# Tuning a minibinder against a Listeria MmcQ/YjbR protein

The surface this binder covered, on an MmcQ/YjbR family DNA-binding protein from Listeria, was a mix of strands and loops. The strands offered a methionine and several positively charged side chains, while the loops supplied aromatic rings. The binder, 71 residues long, met this patch mostly with its second helix.

Target sequence: MLEKDPFNLKKRIDFCLTLKGAVETFPFGENFHVMRVGEKMFALIHYKEGQLLVSAKCEPDKAERLREEYKAIIPGYHLNKTHWISVVTTQDQQIDFELEKAILTNSYQLVLSKLSKKKQAEIRSF

Starting binder: SARLLRMIRETRARIVEVKGQVAEVEARLEPHRGEETPEAEAIRQELEGVENALEVAEEDLDVLLMILKDQ

Computed backbone of the complex, before any changes:
């Protein structure tokens, strides 16, 4: 698939859906794409003021390093005392999509690892 | 918006309700502490379910408050 538009929200959703047991939900309305595994949120993807925001969970030290290295990575709001970062894509600012996929995968793994062992086994058998 | 404020109110109410459910299931589990009977296991599975529901509701509230702040 050739990248035509770095703002392509569906591209991020499609990647998330390759992760075992990931589902797309819309608990806050059609404009807020909440990606869940084991009913727990691991990503929030939406547009704001013409910008694409991909929010994901991240370990605190890693979040700090990413924010220091990349202008496009900002603090997420305080989502349930968990450390979140937001990857902001604009016409003039983006990170490499391979890094964005790594961020999403890390968030997925963090959430998966905190589910019960029974649930983890069920999801891994998908 | 009125819809967003309603969702926040409903989610706060859900959190209160689920906290009560957690407390009720914890009380039911107490006399079975240490047991590995099917009855005890069913109660533990129920507790896991309500604890998960609480975490989900709390995360939903956090996002709703973020959306409200951005308006």
């Amino acid at each position: 698939m050739l990248e035509k538009d770095p703002f392509n929200l569906k591209k991020r959703i499609d990647f998330c859906l390759t992760l075992k047991g990931a589902v797309e939900t819309f608990p806050f309305g059609e404009n807020f794409h909440v990606m869940r595994v084991g009913e727990k949120m691991f990503a929030l993807i939406h547009y704001k003021e013409g910008q694409l925001l991909v929010s994901a969970k991240c370990e605190p030290d890693k979040a700090e390093r990413l924010r220091e290295e990349y202008k496009a990575i900002i603090p997420g709001y305080h989502l349930n005392k968990t450390h979140w970062i937001s990857v902001v894509t604009t016409q003039d600012q983006q990170i490499d999509f391979e890094l964005e996929k790594a961020i999403l995968t890390n968030s997925y793994q963090l959430v998966l690892s905190k589910l019960s062992k029974k649930k983890q086994a069920e999801i891994r058998s998908f | 918006s009125a819809r967003l404020l309603r969702m926040i109110r409903e989610t706060r109410a859900r959190i209160v309700e689920v906290k009560g459910q957690v407390a009720e299931v914890e009380a039911r589990l107490e006399p079975h502490r240490g047991e590995e009977t099917p009855e005890a296991e069913a109660i533990r599975q129920e507790l896991e379910g309500v604890e998960n529901a609480l975490e989900v509701a709390e995360e939903d509230l956090d996002v709703l408050l973020m959306i409200l702040k951005d308006q």

At the outset, the binder's M7, V63, L64 and I67 gathered around target F28, and its acidic E55, E59, D60 and D70 paired with target K40, K57, R36 and K48, respectively. All structures here were predicted, and every verdict on binding was computed from them rather than measured. Each mutant was compared with the baseline, the best design up to that point.

Mutant 1. D70->R was predicted to diminish binding. The binder's aspartate had formed a salt bridge with target K48. Arginine still touched that lysine and made backbone hydrogen bonds involving target K48 and P75, but these probably could not make up for placing like charges side by side.

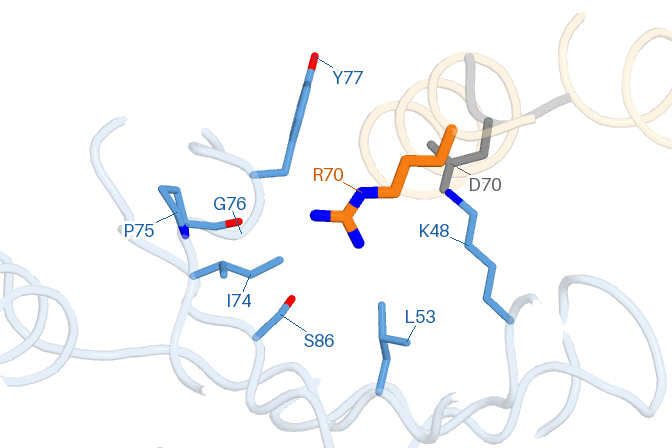
D70->R beside target K48, P75 and Y77, with the old side chain in gray, the new one in orange and target residues in blue. The close-ups each come from a single predicted structure, whose polar contacts are dashed; the text follows the consensus of the predictions, so the two can differ.

Mutant 2. G49->D raised predicted affinity and became part of the baseline. Neither glycine nor aspartate made a steady contact with the target here, so the contacts did not explain the gain. One possibility is that replacing a flexible glycine steadied the second helix.

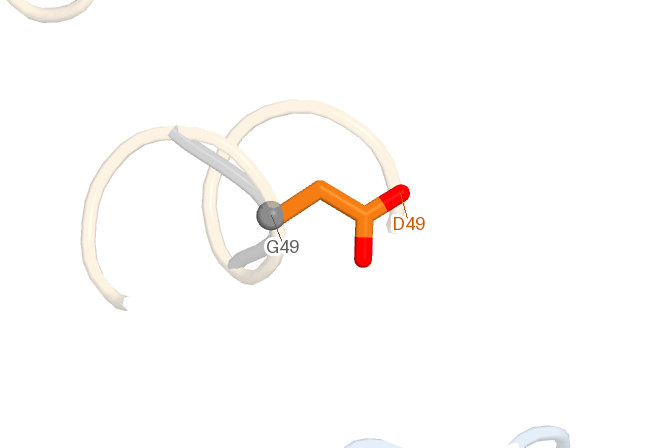
G49->D, with the old binder laid onto the new pose and no target residue near enough to draw.

Mutant 3. With E59->G, predicted affinity was lower. The salt bridge to target K57 disappeared, and glycine only grazed target M41. Because the swap removed charge, bulk and helix stability together, any of these could have been responsible.

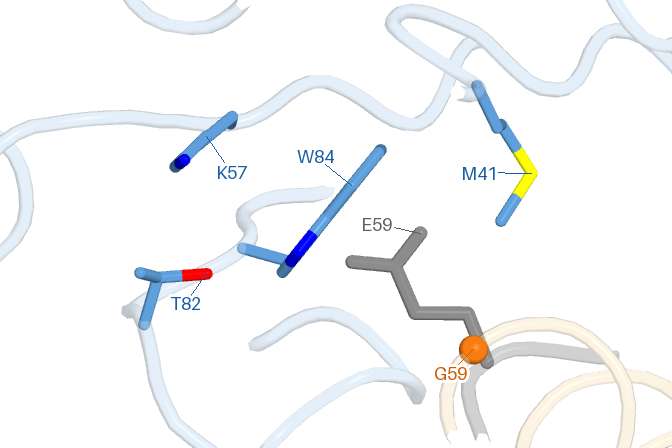
E59->G among target M41, K57, T82 and W84.

Mutant 4. V63->P was predicted to diminish binding sharply. Valine had rested against target F28 and L44, whereas the proline mutant could not be placed on the target with any confidence. Proline lacks the backbone hydrogen that a helix relies on, so it may have distorted the binder's main contact surface.

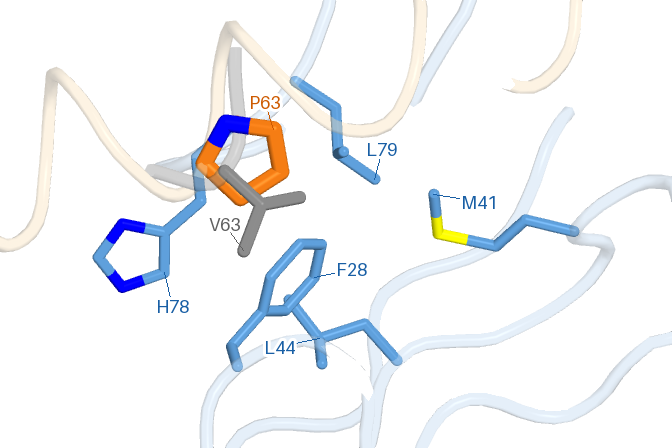
V63->P with target F28, M41, L44, H78 and L79.

Mutant 5. V63->S also brought a large drop in predicted affinity. Serine still touched target F28 but no longer reached L44, and a new contact between binder E48 and target S116 did not compensate. A small polar group was probably a poor filler for this greasy spot.

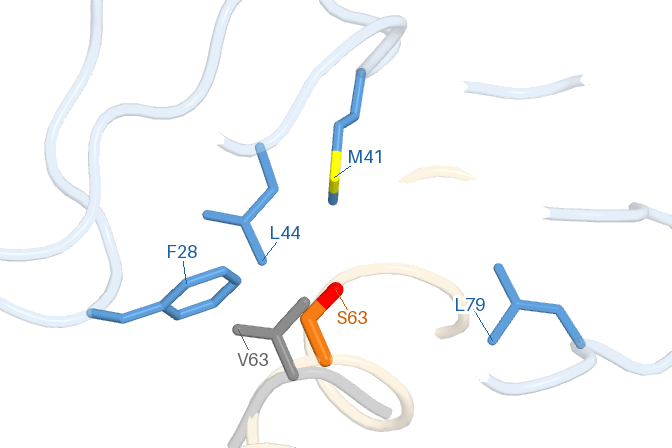
V63->S near target F28, M41, L44 and L79.

Mutant 6. Predicted affinity fell with D70->N. In the current baseline, the aspartate lay against target K48 and Y77 and hydrogen-bonded to the tyrosine; asparagine merely brushed K48. Since the two side chains are nearly the same size, the result suggested that negative charge mattered here, as the arginine swap had also implied.

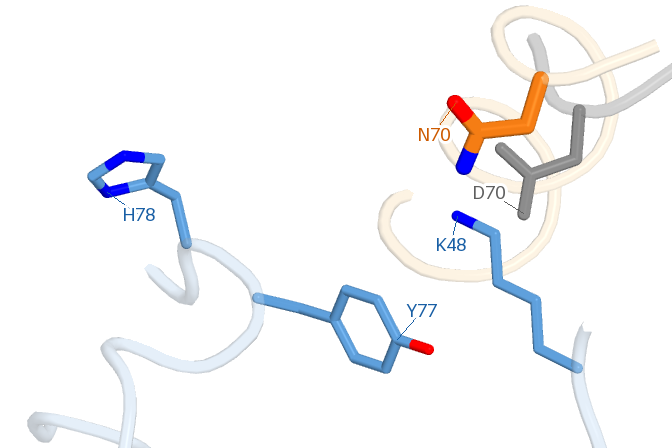
D70->N next to target K48, Y77 and H78.

Mutant 7. The V63->N swap was predicted to diminish binding, though less severely than serine or proline. Asparagine kept the contact with target F28 and added a hydrogen bond to target H78, but lost L44. The new bond may have partly offset the loss of valine's nonpolar fit.

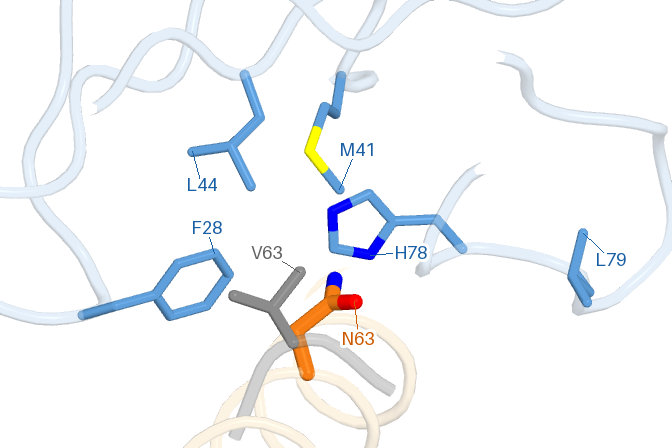
V63->N amid target F28, L44 and H78.

Mutant 8. E55->D gave lower predicted affinity. Glutamate had formed salt bridges with both K40 and K57 of the target, while aspartate held only K40. The charge was unchanged, so the likely problem was reach: aspartate is one carbon shorter.

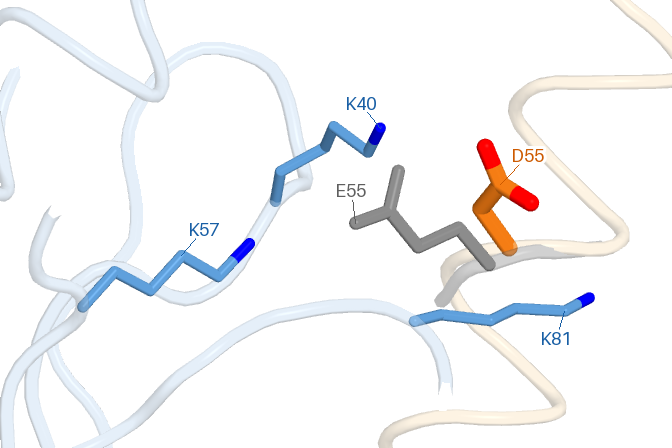
E55->D with target K40, K57 and K81.

Mutant 9. Binding was predicted to diminish with M66->W. Methionine had nestled among the rings of target F32, H46, Y77 and H78. Tryptophan kept H46 and Y77 and picked up target L44, but gave up F32 and H78. A flexible chain apparently followed this pocket better than a broad, rigid ring.

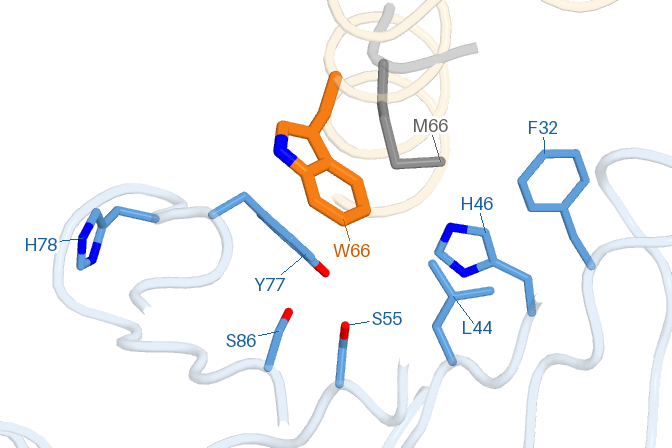
M66->W surrounded by target F32, L44, H46, Y77 and H78.

Mutant 10. N52->Y lowered predicted affinity. Tyrosine stayed against target K40, reached L115 and hydrogen-bonded to the backbone of target G38, but it lost asparagine's hydrogen bond to K40. That trade did not clearly explain the result, although the ring may have been too bulky for the site.

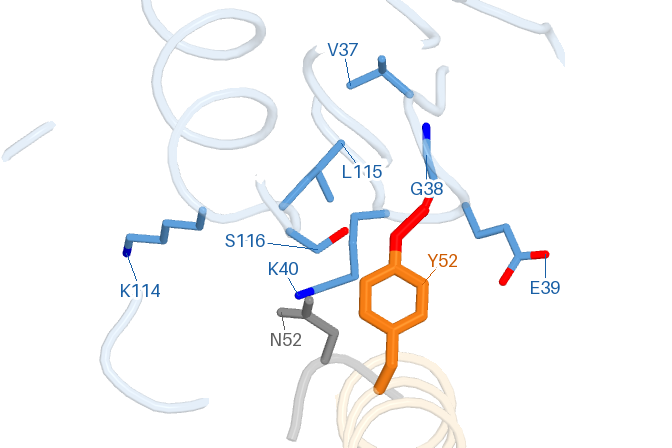
N52->Y alongside target G38, K40 and L115.

Mutant 11. E59->N left predicted affinity about the same, and the baseline kept its glutamate. Asparagine exchanged the salt bridge with target K57 for packing against target M41, while binder M7 lost touch with target F28. Set beside the glycine result, this suggested that having a side chain here mattered more than its charge.

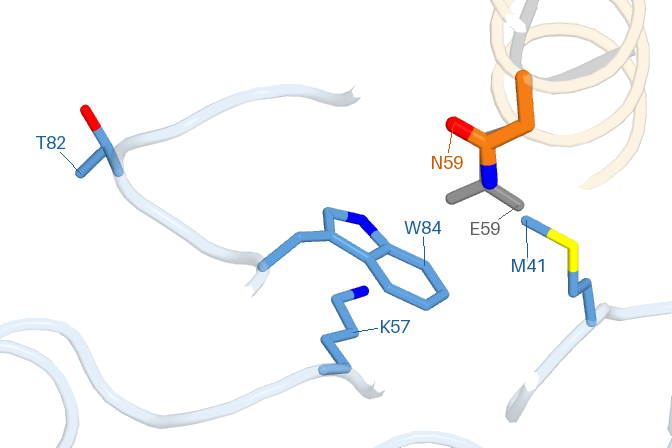
E59->N near target M41, K57, T82 and W84.

Mutant 12. For I67->L, predicted affinity was lower. Both side chains lay against target F28 and F32, so the contacts offered no clear explanation. The two residues differ only in where they branch, which may have subtly altered the fit against those rings.

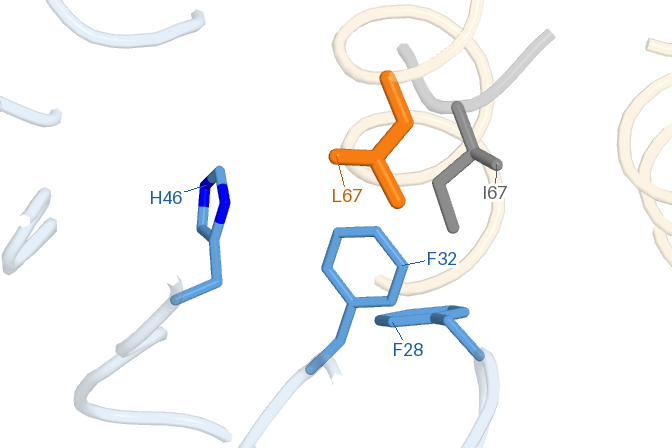
I67->L beside target F28, F32 and H46.

Mutant 13. V56->T was predicted to boost binding and joined G49->D in the baseline. Valine had simply leaned on target K40, whereas the similarly shaped threonine hydrogen-bonded to it. Binder N52 lost its own hydrogen bond to that lysine, and binder E59 gained packing against target M41. A hydroxyl plausibly suited this charged neighborhood better than a methyl group.

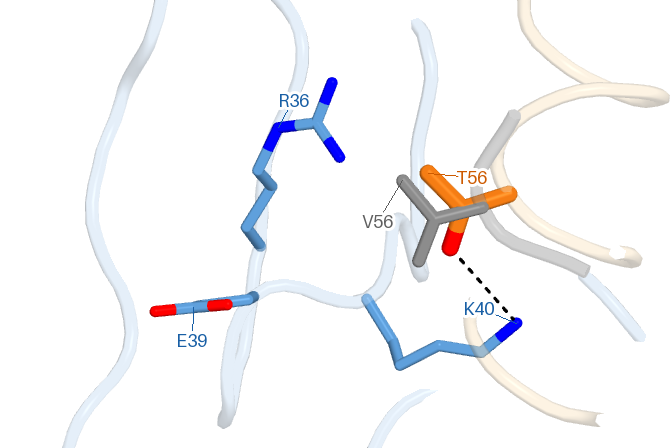
V56->T with target R36, E39 and K40.

Mutant 14. K69->A made little difference to predicted binding and was not kept. The lysine had rested on target H78, which alanine hardly reached. That contact, near the end of the binder's helix, seemed to contribute little.

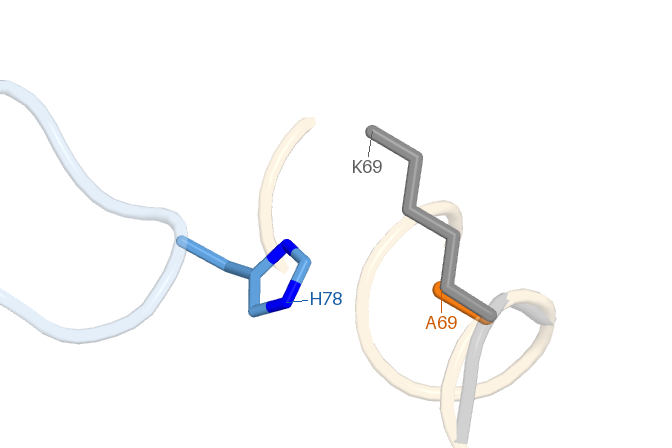
K69->A next to target H78.

Mutant 15. Predicted affinity was higher with E48->I, which was carried into the baseline. The binder's glutamate had had no steady partner, but isoleucine settled against target L115 and S116. Further along, binder E41 gained a salt bridge with target K117, and binder Q45 lay against that lysine and hydrogen-bonded to its backbone. The nonpolar side chain may have anchored this stretch of helix to the target loop, letting its neighbors engage.

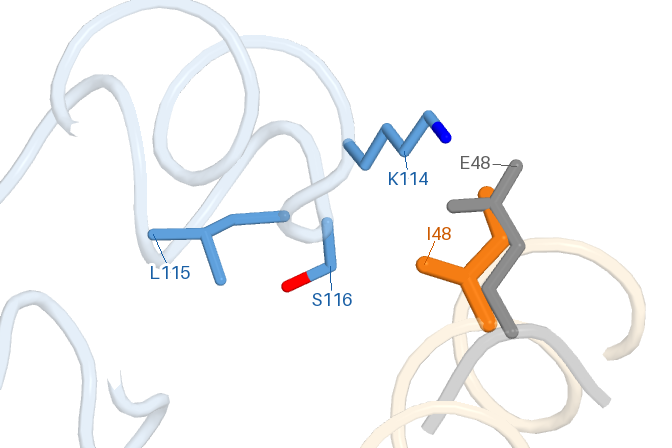
E48->I beside target K114, L115 and S116.

Mutant 16. E59->L was predicted to leave binding essentially unchanged, so glutamate stayed. Leucine preserved the packing against target M41 and W84 without the K57 salt bridge, and binder N52 regained its hydrogen bond to target K40. As with asparagine, the charge looked dispensable provided a side chain filled the space.

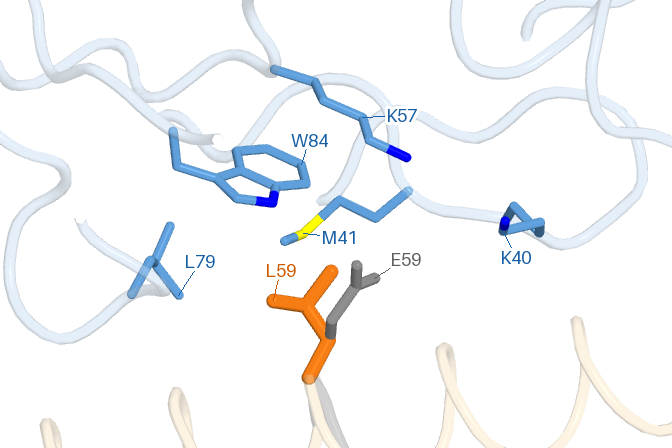
E59->L among target K40, M41, K57 and W84.

Mutant 17. With I67->K, predicted affinity held roughly level, and the baseline stood. Isoleucine had touched target F28 and F32; lysine lay along F32 and hydrogen-bonded to the backbone of F28, while binder M66 lost contact with target H46. The new bond may have balanced the lost packing, a compensation that leucine's side chain could not offer.

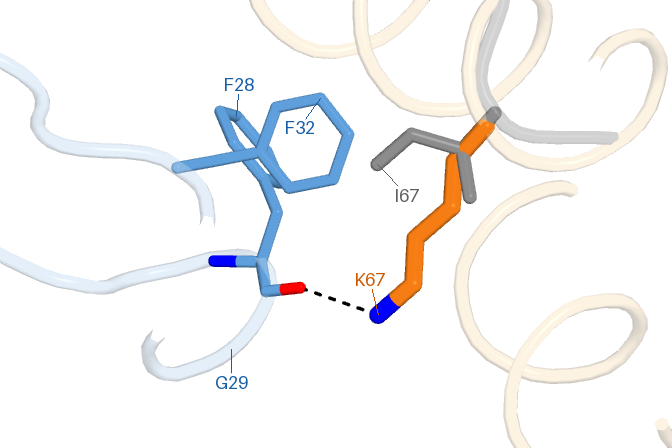
I67->K near target F28, G29 and F32.

Mutant 18. Q45->L was predicted to diminish binding. Glutamine had rested on target K117 and hydrogen-bonded to its backbone, but leucine only skimmed target S116. Binder E41 also lost its salt bridge to K117, and binder D49 lost a hydrogen bond it had by then formed with S116. A new salt bridge from binder E55 to target K114 was apparently too little to replace this polar network.

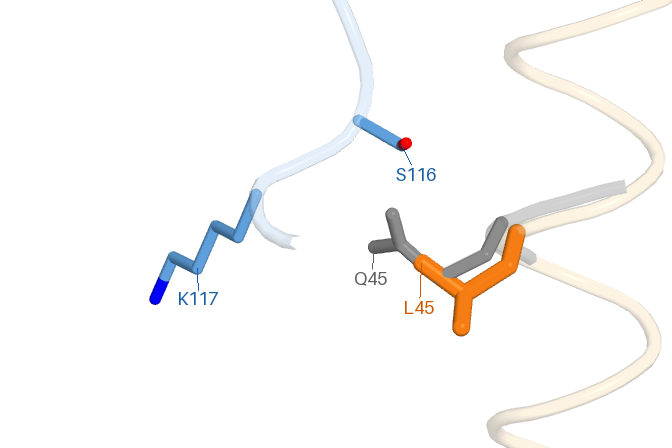
Q45->L with target S116 and K117.

The best design overall was mutant 15, which carried E48->I + G49->D + V56->T. Its predicted affinity was far higher than that of the starting binder, and its interface was modelled with confidence.

Final binder: SARLLRMIRETRARIVEVKGQVAEVEARLEPHRGEETPEAEAIRQELIDVENALETAEEDLDVLLMILKDQ

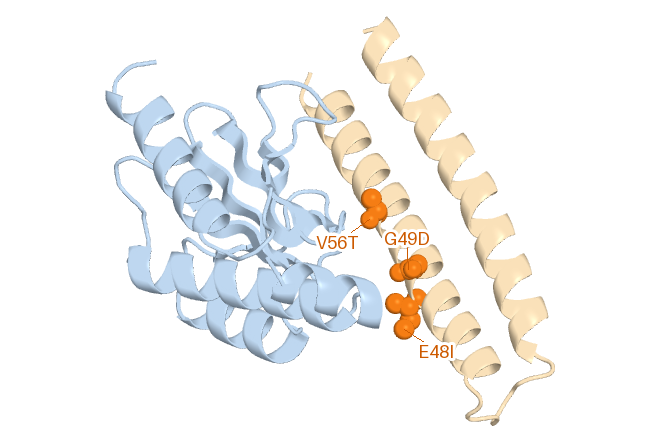
The whole final complex, with the target in pale blue, the binder in pale orange and the side chains from E48->I + G49->D + V56->T as orange spheres.

So what did this target want from a binder? The predictions favored a helix with well-fitted nonpolar side chains over the aromatic patch: binder V63 against target F28 and L44, a flexible M66 among target F32, H46, Y77 and H78, and I67 against target F28 and F32. Around that core they favored acids facing lysines, with binder E55 long enough to reach target K40 and K57, and binder D70 beside target K48. Near target K40, modest polar residues did best at binder positions 52 and 56, although the T56 hydrogen bond was not among the final design's steady contacts.

At the target's L115 to K117 stretch, the predictions preferred a nonpolar I48 on the binder, supported by hydrogen bonds from Q45 and D49. There was some freedom elsewhere, as binder position 59 accepted asparagine or leucine, 67 accepted lysine and 69 accepted alanine. The swaps to avoid were proline or small polar residues at 63 above all, followed by glycine at 59, large rings at 52 or 66, a shorter acid at 55, leucine at 45 or 67, and loss of the negative charge at 70.